Nanobody variants against a tail fiber assembly protein

The target was a tail fiber assembly protein. The modelled binding site took in a helical surface together with neighbouring strands and loops.

Target sequence: MYNEYEPHVLGEVCTVYFSKDNPSEYQVFPEPTDLENWYVYQTTDTRELNGKSYDPSTGGLVDTLVPRETIQALRSEAYKNEADHLYMDAQYDIRTGKKTEDEAYKPWLEKVAEIKSRFPFND

Starting nanobody (VHH) sequence: EVQLVESGGGLVQPGGSLTLSCAASGFTSKILRTAWYRQAPGKKRELVAFIMSSGSTNYMDSVKGRFTISRDNAKNSVYLQMNSLRAEDTAVYYCAALTRGSGTFSWGQGTLVTVSS

Here is the predicted structure of the unmutated complex.
């Protein structure tokens, strides 16, 4: 019969297994059968694991990064809703002689920069 | 920065309903998206639903039509109304906030939902 590890007790050390393939994925139960594919981490409070990834360079935990695809989708929607019309306004103002290029594009450039700062890529 | 506290979990029978709350405090004006995730024992954490500061919502396929995410800005709270609950909905539910300029989520500590006869 497979022996489960002891139940977690407040203040006792609990063994946690982080996947080497994806260090943001972990399990407390059960102990993996292929231990060579897992990092082993010990904690007295499994709540510290929320939103964390194992960092093999330190043996500690780091915040799990927002996926690049999520950031790209958020930026794309913001450009569509907030920036694209400013670009079109600038084109009209330049073509009709109402503004210089620098004057006309400034609102668009500021909005693009603000969107990038709102949703930064990690890396 | 932003702190999140989930509440409203409990034991409910299949077909029942439950409302989860996610109360935010701190720099809540910087929140751009609030999401509910869940993690069942031995399974990967999965995205359930999210609401953008614009009001846009999104749901995973298995909960569409049964779950509704909503926000009350006066209370700095996000809710997950769960109807027609199934055994497979049993999990710890976490809320997570993405804030302006942050490269990581802020997470709550979770609230347990058990769907059992």
């Amino acid at each position: 019969m497979y022996n489960e590890y002891e139940p977690h007790v407040l203040g006792e050390v609990c063994t946690v297994y982080f996947s080497k393939d994806n260090p943001s994925e972990y399990q407390v139960f059960p102990e993996p059968t292929d231990l060579e594919n897992w990092y082993v981490y010990q904690t007295t409070d499994t709540r510290e694991l929320n939103g964390k990834s194992y960092d093999p360079s330190t043996g500690g935990l780091v915040d799990t990064l927002v996926p690049r695809e999520t950031i790209q989708a958020l930026r794309s929607e913001a450009y569509k809703n907030e920036a694209d019309h400013l670009y079109m306004d600038a084109q009209y103002d330049i073509r009709t002689g109402k503004k210089t290029e620098d004057e006309a594009y400034k609102p668009w450039l500021e909005k693009v920069a603000e969107i990038k700062s709102r949703f930064p890529f990690n890396d | 920065e932003v702190q999140l506290v989930e509440s409203g979990g409990g034991l409910v029978q299949p077909g029942g309903s439950l409302t989860l709350s996610c109360a935010a405090s701190g720099f809540t004006s910087k929140i751009l998206r609030t999401a509910w995730y869940r993690q069942a024992p031995g399974k990967k954490r999965e995205l359930v639903a999210f609401i953008m500061s614009s009001g846009s919502t999104n749901y995973m396929d298995s909960v569409k039509g049964r779950f509704t995410i909503s926000r009350d800005n006066a209370k700095n709270s996000v809710y997950l109304q769960m109807n027609s609950l199934r055994a497979e909905d049993t999990a710890v539910y976490y809320c997570a906030a993405l804030t302006r300029g942050s490269g990581t989520f802020s997470w709550g500590q979770g609230t347990l939902v058990t769907v059992s006869s």

All structures and binding outcomes here were computed predictions, and none was measured. Residues were numbered sequentially along each chain, not by an antibody scheme. Each step made one or more replacements in the incumbent, the best binder so far. In the starting model, the binder met the target through all three variable loops (CDR1, CDR2 and CDR3) and through part of its framework.

Step 1 was L98->P + T99->V in CDR3. L98 had rested against target F119, while T99 had no steady partner. The predicted effect was negative, and the starting design stayed. The variant could not be placed reliably on the target. Proline may have constrained the loop backbone and cost it a hydrophobic contact, but its share could not be separated from that of valine.

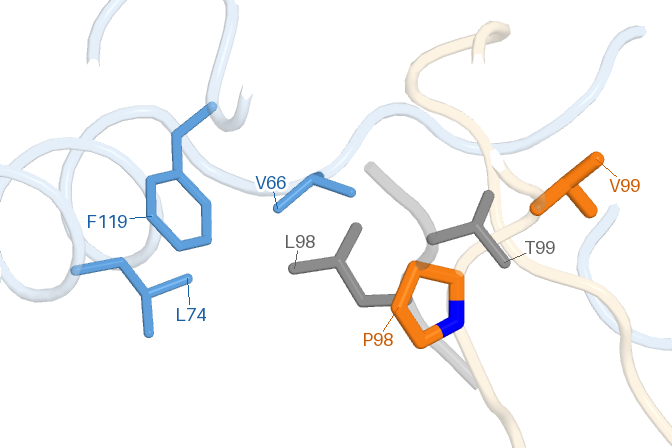
L98->P + T99->V on the earlier pose near target V66, L74 and F119, with old side chains gray, new ones orange and target residues blue. Dashes in these pictures mark polar contacts in a single prediction; some don't hold up in repeat predictions, and the text doesn't count them.

Step 2 combined L32->T + R100->S + T104->S. In CDR1, L32 had touched target R118 and F119. In CDR3, R100 had formed a salt bridge with target E114 while lying near the like-charged R118, and T104 had met target D63 and L65. The set was predicted to diminish binding greatly and was dropped. No dependable pose emerged. All three side chains became smaller, so lost packing or the lost salt bridge could have been responsible.

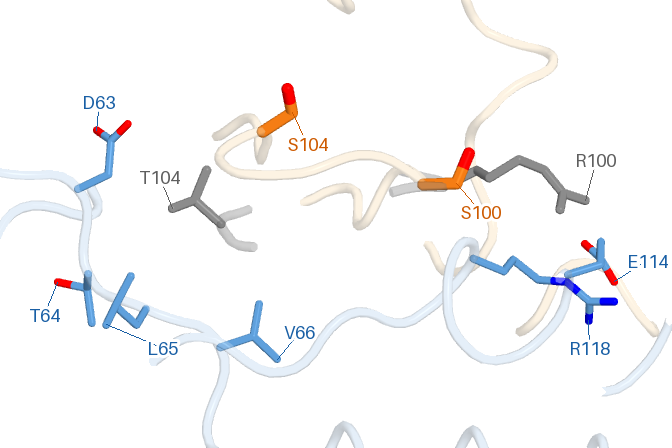
T104->S + R100->S on the earlier pose, with target D63, L65, E114 and R118.

Step 3 made the single replacement S102->T, at a CDR3 serine with no consistent target contact. The variant underperformed in silico by a wide margin and was set aside. Its placement was uncertain, and contacts did not explain the result. One possibility was that the loop's shape could not easily accommodate threonine, which branches close to the backbone.

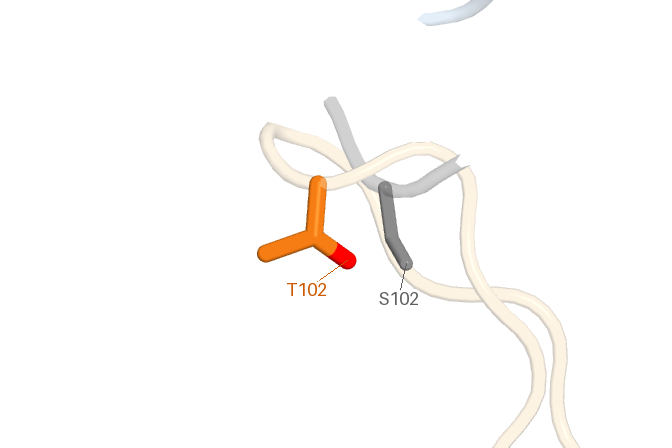
S102->T on the earlier pose, with no target residue near enough to draw.

Step 4 paired T57->H + G103->R. T57 in CDR2 had no regular partner, whereas G103 in CDR3 had used its backbone to hydrogen bond with target N122 and with the backbone of target V66. The pair was predicted to boost binding, and this variant became the incumbent. R103 kept both bonds and added packing and a further hydrogen bond to N122, while H57 found no lasting contact. This suggested arginine as the likelier contributor, although it was not tested alone.

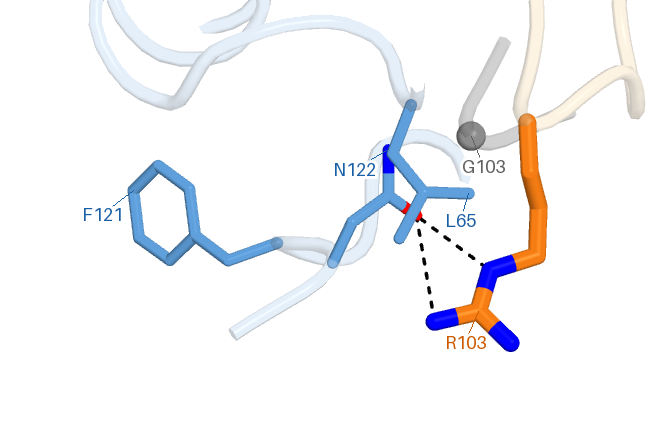
G103->R beside target L65, F121 and N122.

Step 5 changed CDR3 with R100->D + R103->H + F105->G. R100 had lain against target R118, R103 had engaged target V66 and N122, and F105 had covered target V66, P67 and T70. The predicted effect was strongly negative, so the incumbent stood. The new contacts could not be assigned with confidence. Removing the phenyl ring and the long arginine at 103 may have outweighed any relief of charge repulsion at 100.

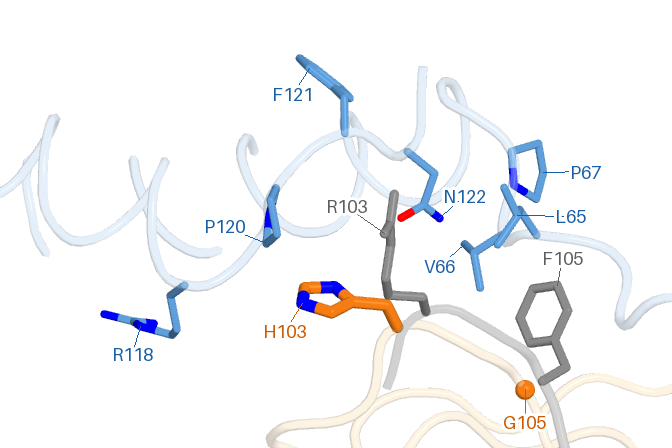
R103->H + F105->G on the earlier pose, near target L65, V66, P67 and N122.

Step 6 tried R33->S + R100->H + F105->L. R33 in CDR1 had leaned on target T70, R100 on target R118, and F105 on target V66, P67 and T70. This variant outperformed the incumbent in silico, and all three replacements were carried forward. S33 only grazed target L74, H100 had no steady partner, and L105 kept just V66. However, the binder shifted, giving up a hydrogen bond from its R45 to target Y26 while bringing its F50 onto target L74 and E77 and its M52 onto target F119. Trimming bulky side chains may have let CDR2 settle against the helical surface.

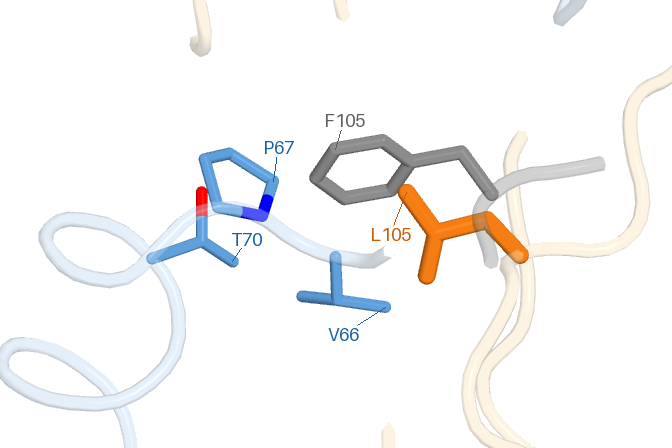
F105->L with target V66, P67 and T70.

Step 7 was S56->I in CDR2, where serine had both touched and hydrogen bonded to target E77 and N81. The replacement was predicted to diminish binding and was not kept. Isoleucine still met both residues and reached target E82, but the hydrogen bonds were gone. Among other adjustments, binder Y37 gained a hydrogen bond to target T70 and binder L32 left target F119. A larger, purely hydrocarbon side chain probably suited this polar patch poorly.

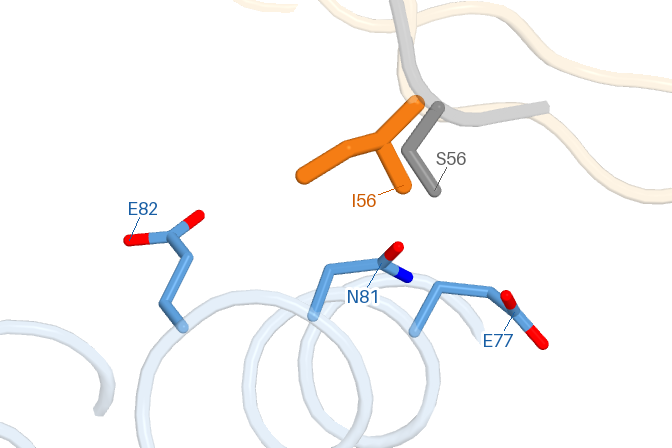
S56->I beside target E77, N81 and E82.

Step 8 altered CDR1 with L32->Y + S33->I. L32 had sat against target R118 and F119, and S33 had brushed target L74. A large negative effect was predicted, and the incumbent remained. Y32 retained only F119, while I33 pressed on target T70 and L74. The binder moved and formed some other contacts, but F50 and M52 lost those gained in step 6. Extra bulk in CDR1 plausibly held CDR2 away from the target.

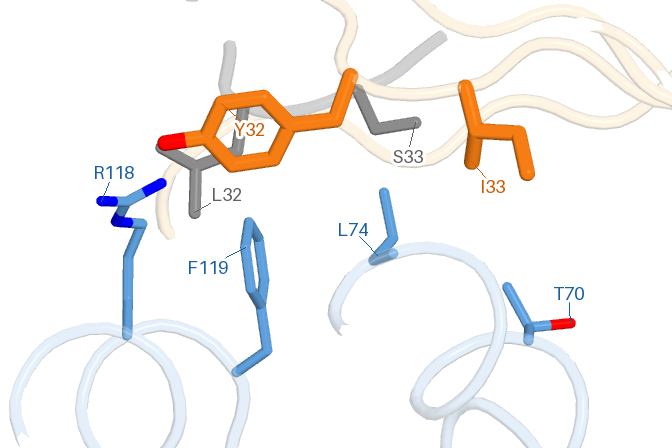
L32->Y + S33->I with target T70, L74, R118 and F119.

Step 9 restored the original residue with L105->F, where leucine had contacted only target V66. The predicted effect was positive, making this the new incumbent. The ring spanned target V66 and T70, and framework Y37 of the binder gained a hydrogen bond to T70. Binder S56 lost its bond to target E77, and binder Y94 left target N50. Phenylalanine seemed to fill this surface better, which implied that step 6 had advanced despite its leucine.

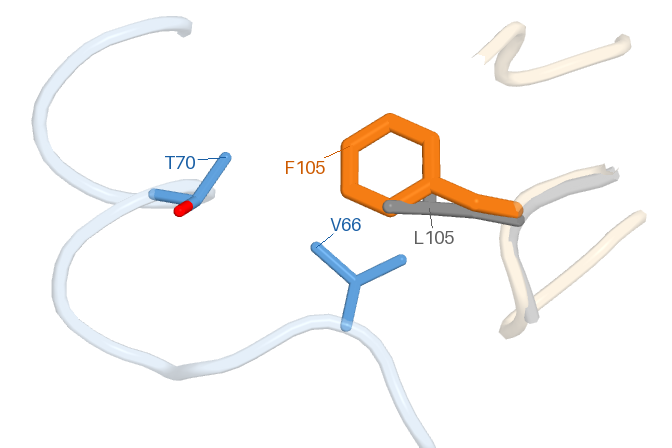
L105->F beside target V66 and T70.

Step 10 introduced F50->K + M52->K + T104->M. F50 had covered target A73, L74 and E77, M52 had met target L74, E77, A78 and F119, and T104 had run along target D63, T64 and L65. In silico the variant underperformed severely, and it was discarded. No trustworthy arrangement of the complex was obtained. Burying two lysines on a largely hydrophobic patch was a likely cost, though the methionine at 104 could also have contributed.

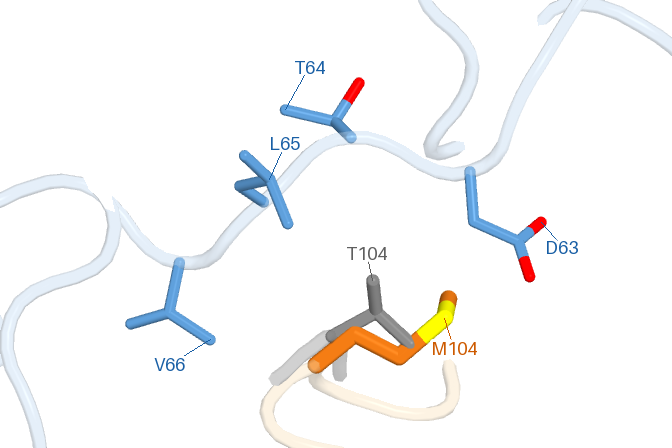
T104->M on the earlier pose, alongside target D63, T64, L65 and V66.

Step 11 was M52->K + H57->T. M52 had reached from target L74, E77 and A78 across to F119, and the backbone of H57 by now hydrogen bonded to target E77. The pair was predicted to diminish binding sharply, leaving the incumbent in place. K52 touched L74 and formed a salt bridge with E77 but lost A78 and F119, and T57 had no stable contact. The pose changed, pulling binder F50 off target A73 and E77. The new charge pair apparently could not repay the lost packing and backbone bond.

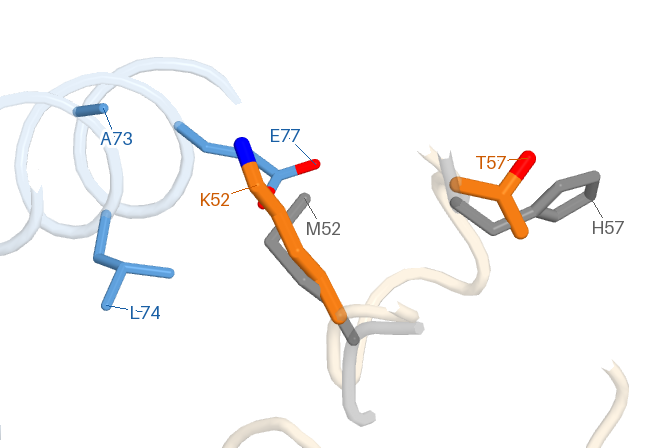
M52->K + H57->T near target A73, L74 and E77, with the old binder laid onto the new pose.

Step 12 brought together S33->L + L98->W + R103->Y. S33 had lain at the edge of target L74, L98 against target F119, and R103 along target L65, V66 and N122. The predicted effect was heavily negative, and none was retained. The modelled pose was too uncertain to read. Crowding by the larger residues at 33 and 98 was one possible cause, and loss of the arginine's contacts was another.

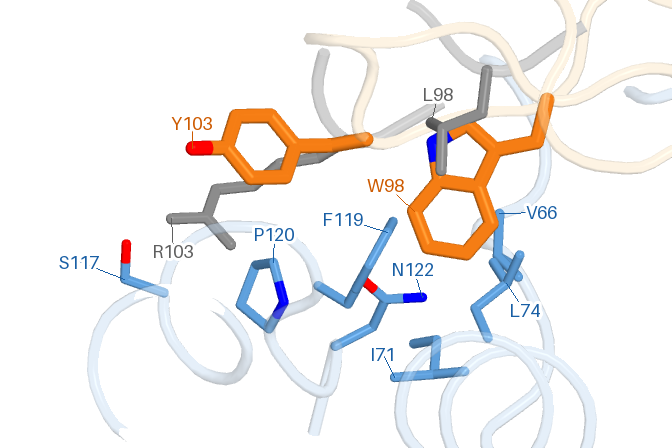
R103->Y + L98->W with target V66, L74, F119 and N122.

Step 13 tested N58->K + R103->I. N58 in CDR2 had hydrogen bonded to target E77, and R103 had lain against target L65 and N122 while bonding to V66 and N122. The variant underperformed the incumbent in silico and was rejected. K58 merely skimmed target S76 and E77, forming no salt bridge. I103 preserved the packing and the backbone bond to V66 but no longer hydrogen bonded to N122. Lost polar contacts at either position could have accounted for the decline.

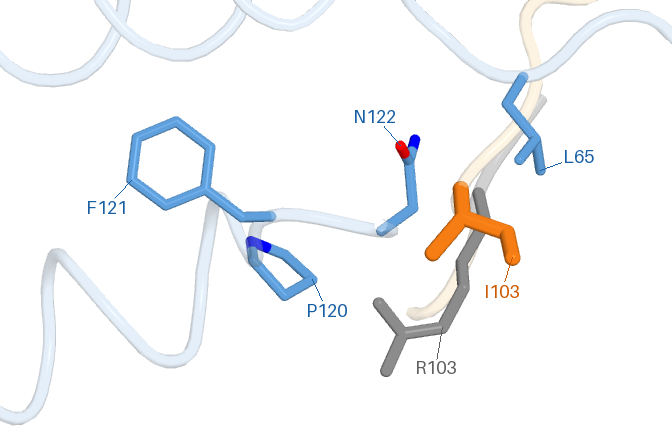
R103->I beside target L65, P120, F121 and N122.

Step 14 applied H57->T + N58->F + R103->G. H57 and N58 had each bonded to target E77, and R103 had held target L65, V66 and N122. Together they were predicted to diminish binding substantially, so the incumbent was unchanged. T57 scarcely reached E77, F58 rested on target A73 instead, and G103 kept only the backbone bonds. Loosening the hold on E77 and N122 at once was the probable cost.

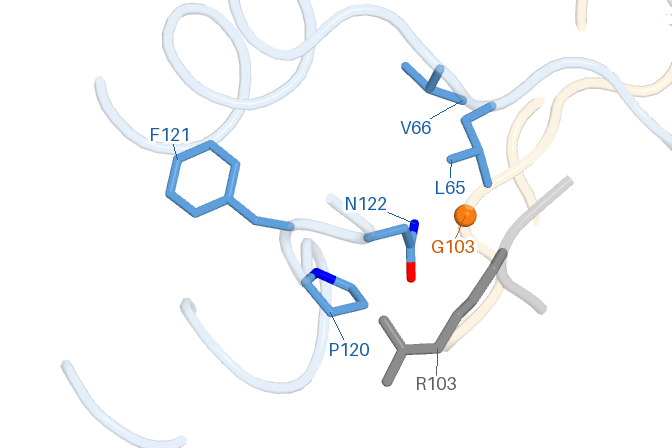
R103->G with target L65, V66, F121 and N122.

Step 15 was the reversion H100->R, at a histidine with no persistent target contact. The predicted effect was about neutral, and the incumbent kept H100. Arginine found no steady partner either, including target E114, with which it had paired at the start. Position 100 seemed to matter little in this pose, which pointed indirectly to R33->S as the useful part of step 6.

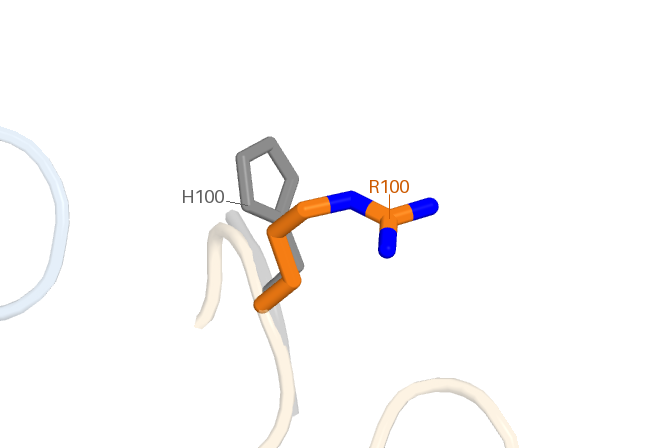
H100->R, with no target residue close enough to show.

Step 16 made F50->K + M52->F. Between them, the old residues had covered target A73, L74, E77, A78 and F119. This variant greatly underperformed in silico and went no further. K50 made only glancing contact with A73, while F52 took up A73, L74 and E77 without reaching A78 or F119. The binder repositioned, and despite some new contacts its Y37 and N58 lost their hydrogen bonds to the target. A ring at 52 apparently could not stand in for the original hydrophobic pair.

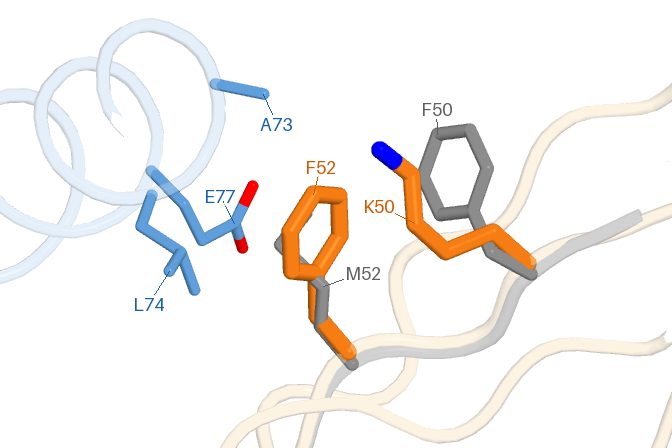
F50->K + M52->F near target A73, L74 and E77, with the old binder overlaid on the new pose.

Step 17 joined M52->K + H57->T + R103->G. M52 had occupied the patch around target L74 and F119, H57 had bonded to target E77, and R103 had engaged target L65, V66 and N122. The predicted effect was large and negative, and the incumbent held. No clear binding geometry was found. The penalty inferred in step 11 probably recurred, perhaps compounded by removal of the side chain at 103.

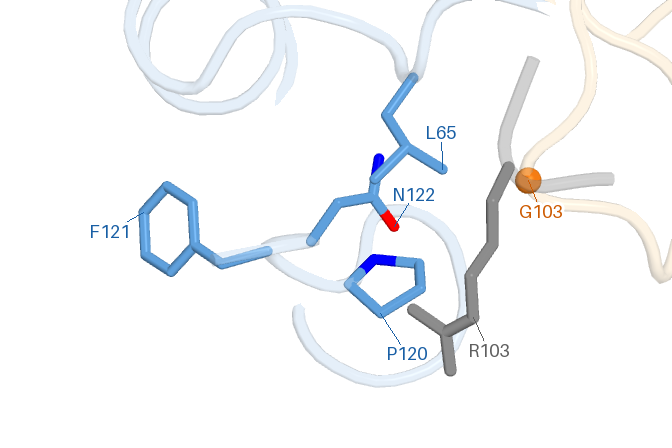
R103->G on the earlier pose, near target L65, P120, F121 and N122.

Step 18 was S33->A, where serine had made only marginal contact with target L74. Predicted binding was essentially unchanged, and S33 stayed. Alanine brushed L74 in the same way, suggesting that the hydroxyl was dispensable and that either small residue fitted.

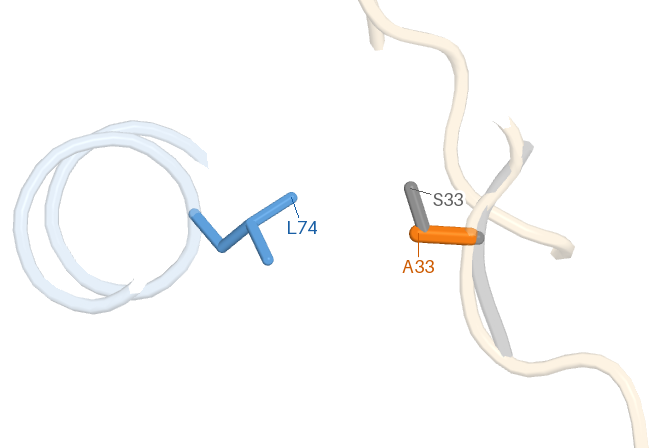
S33->A beside target L74.

Step 19 was S56->R, at a serine that had nestled against target E77 and N81. The replacement was predicted to diminish binding by a large margin and was not adopted. Arginine formed a salt bridge with E77 but left N81 and came near the like charge of target K80. CDR3 gained contacts with target R118, while binder Y37 and N58 lost their hydrogen bonds and binder F50 lost target A73. Its length and charge probably disturbed the seating of CDR2.

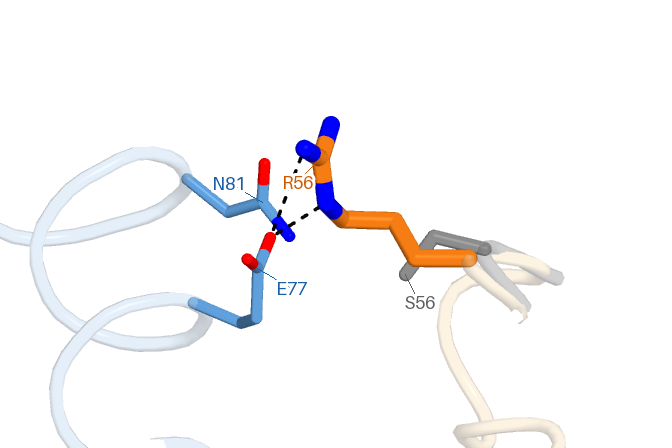
S56->R near target E77 and N81, with the old binder placed on the new pose.

The best design overall was the incumbent from step 9, which differed from the start by R33->S + T57->H + R100->H + G103->R. It far outperformed the starting design in silico, and its interface was predicted with confidence.

Final sequence: EVQLVESGGGLVQPGGSLTLSCAASGFTSKILSTAWYRQAPGKKRELVAFIMSSGSHNYMDSVKGRFTISRDNAKNSVYLQMNSLRAEDTAVYYCAALTHGSRTFSWGQGTLVTVSS

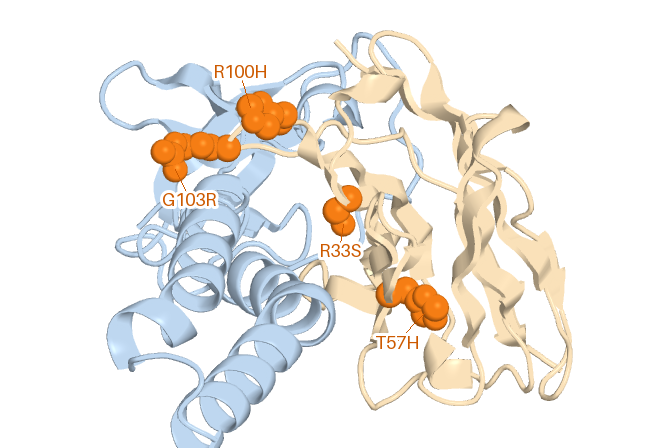
The whole final complex, with the target pale blue, the binder pale orange and side chains that differ from the start as orange spheres.

Taken together, the predictions favored hydrophobic cover for the patch formed by target A73, L74, A78 and F119. Binder F50 and M52 supplied most of it, with L32 and L98 also meeting F119. A small serine or alanine at binder position 33 appeared to leave room for this arrangement. At the polar edge, the favored design placed a compact S56 beside target E77 and N81 and hydrogen bonded to E77 through N58 and the backbone of H57.

In CDR3, the predictions favored arginine at 103, whose backbone paired with target V66 while its side chain engaged target N122, and phenylalanine over leucine at 105, across target V66 and T70. Binder T104 lay along target D63 to L65, and position 100 accepted histidine or arginine. The binder's framework added contacts that were never varied, including Y37 with target T70, R45 and G108 with target N50, and W107 with target G51.

The clearest things to avoid, each disfavored on its own in the predictions, were isoleucine or arginine at binder position 56 and threonine at 102. Lysine at 50 or 52 and bulkier residues at 33 also fared poorly, though only combinations were tested. In these models, a new salt bridge to target E77 did not make up for disturbing the close packing and hydrogen bonds around it.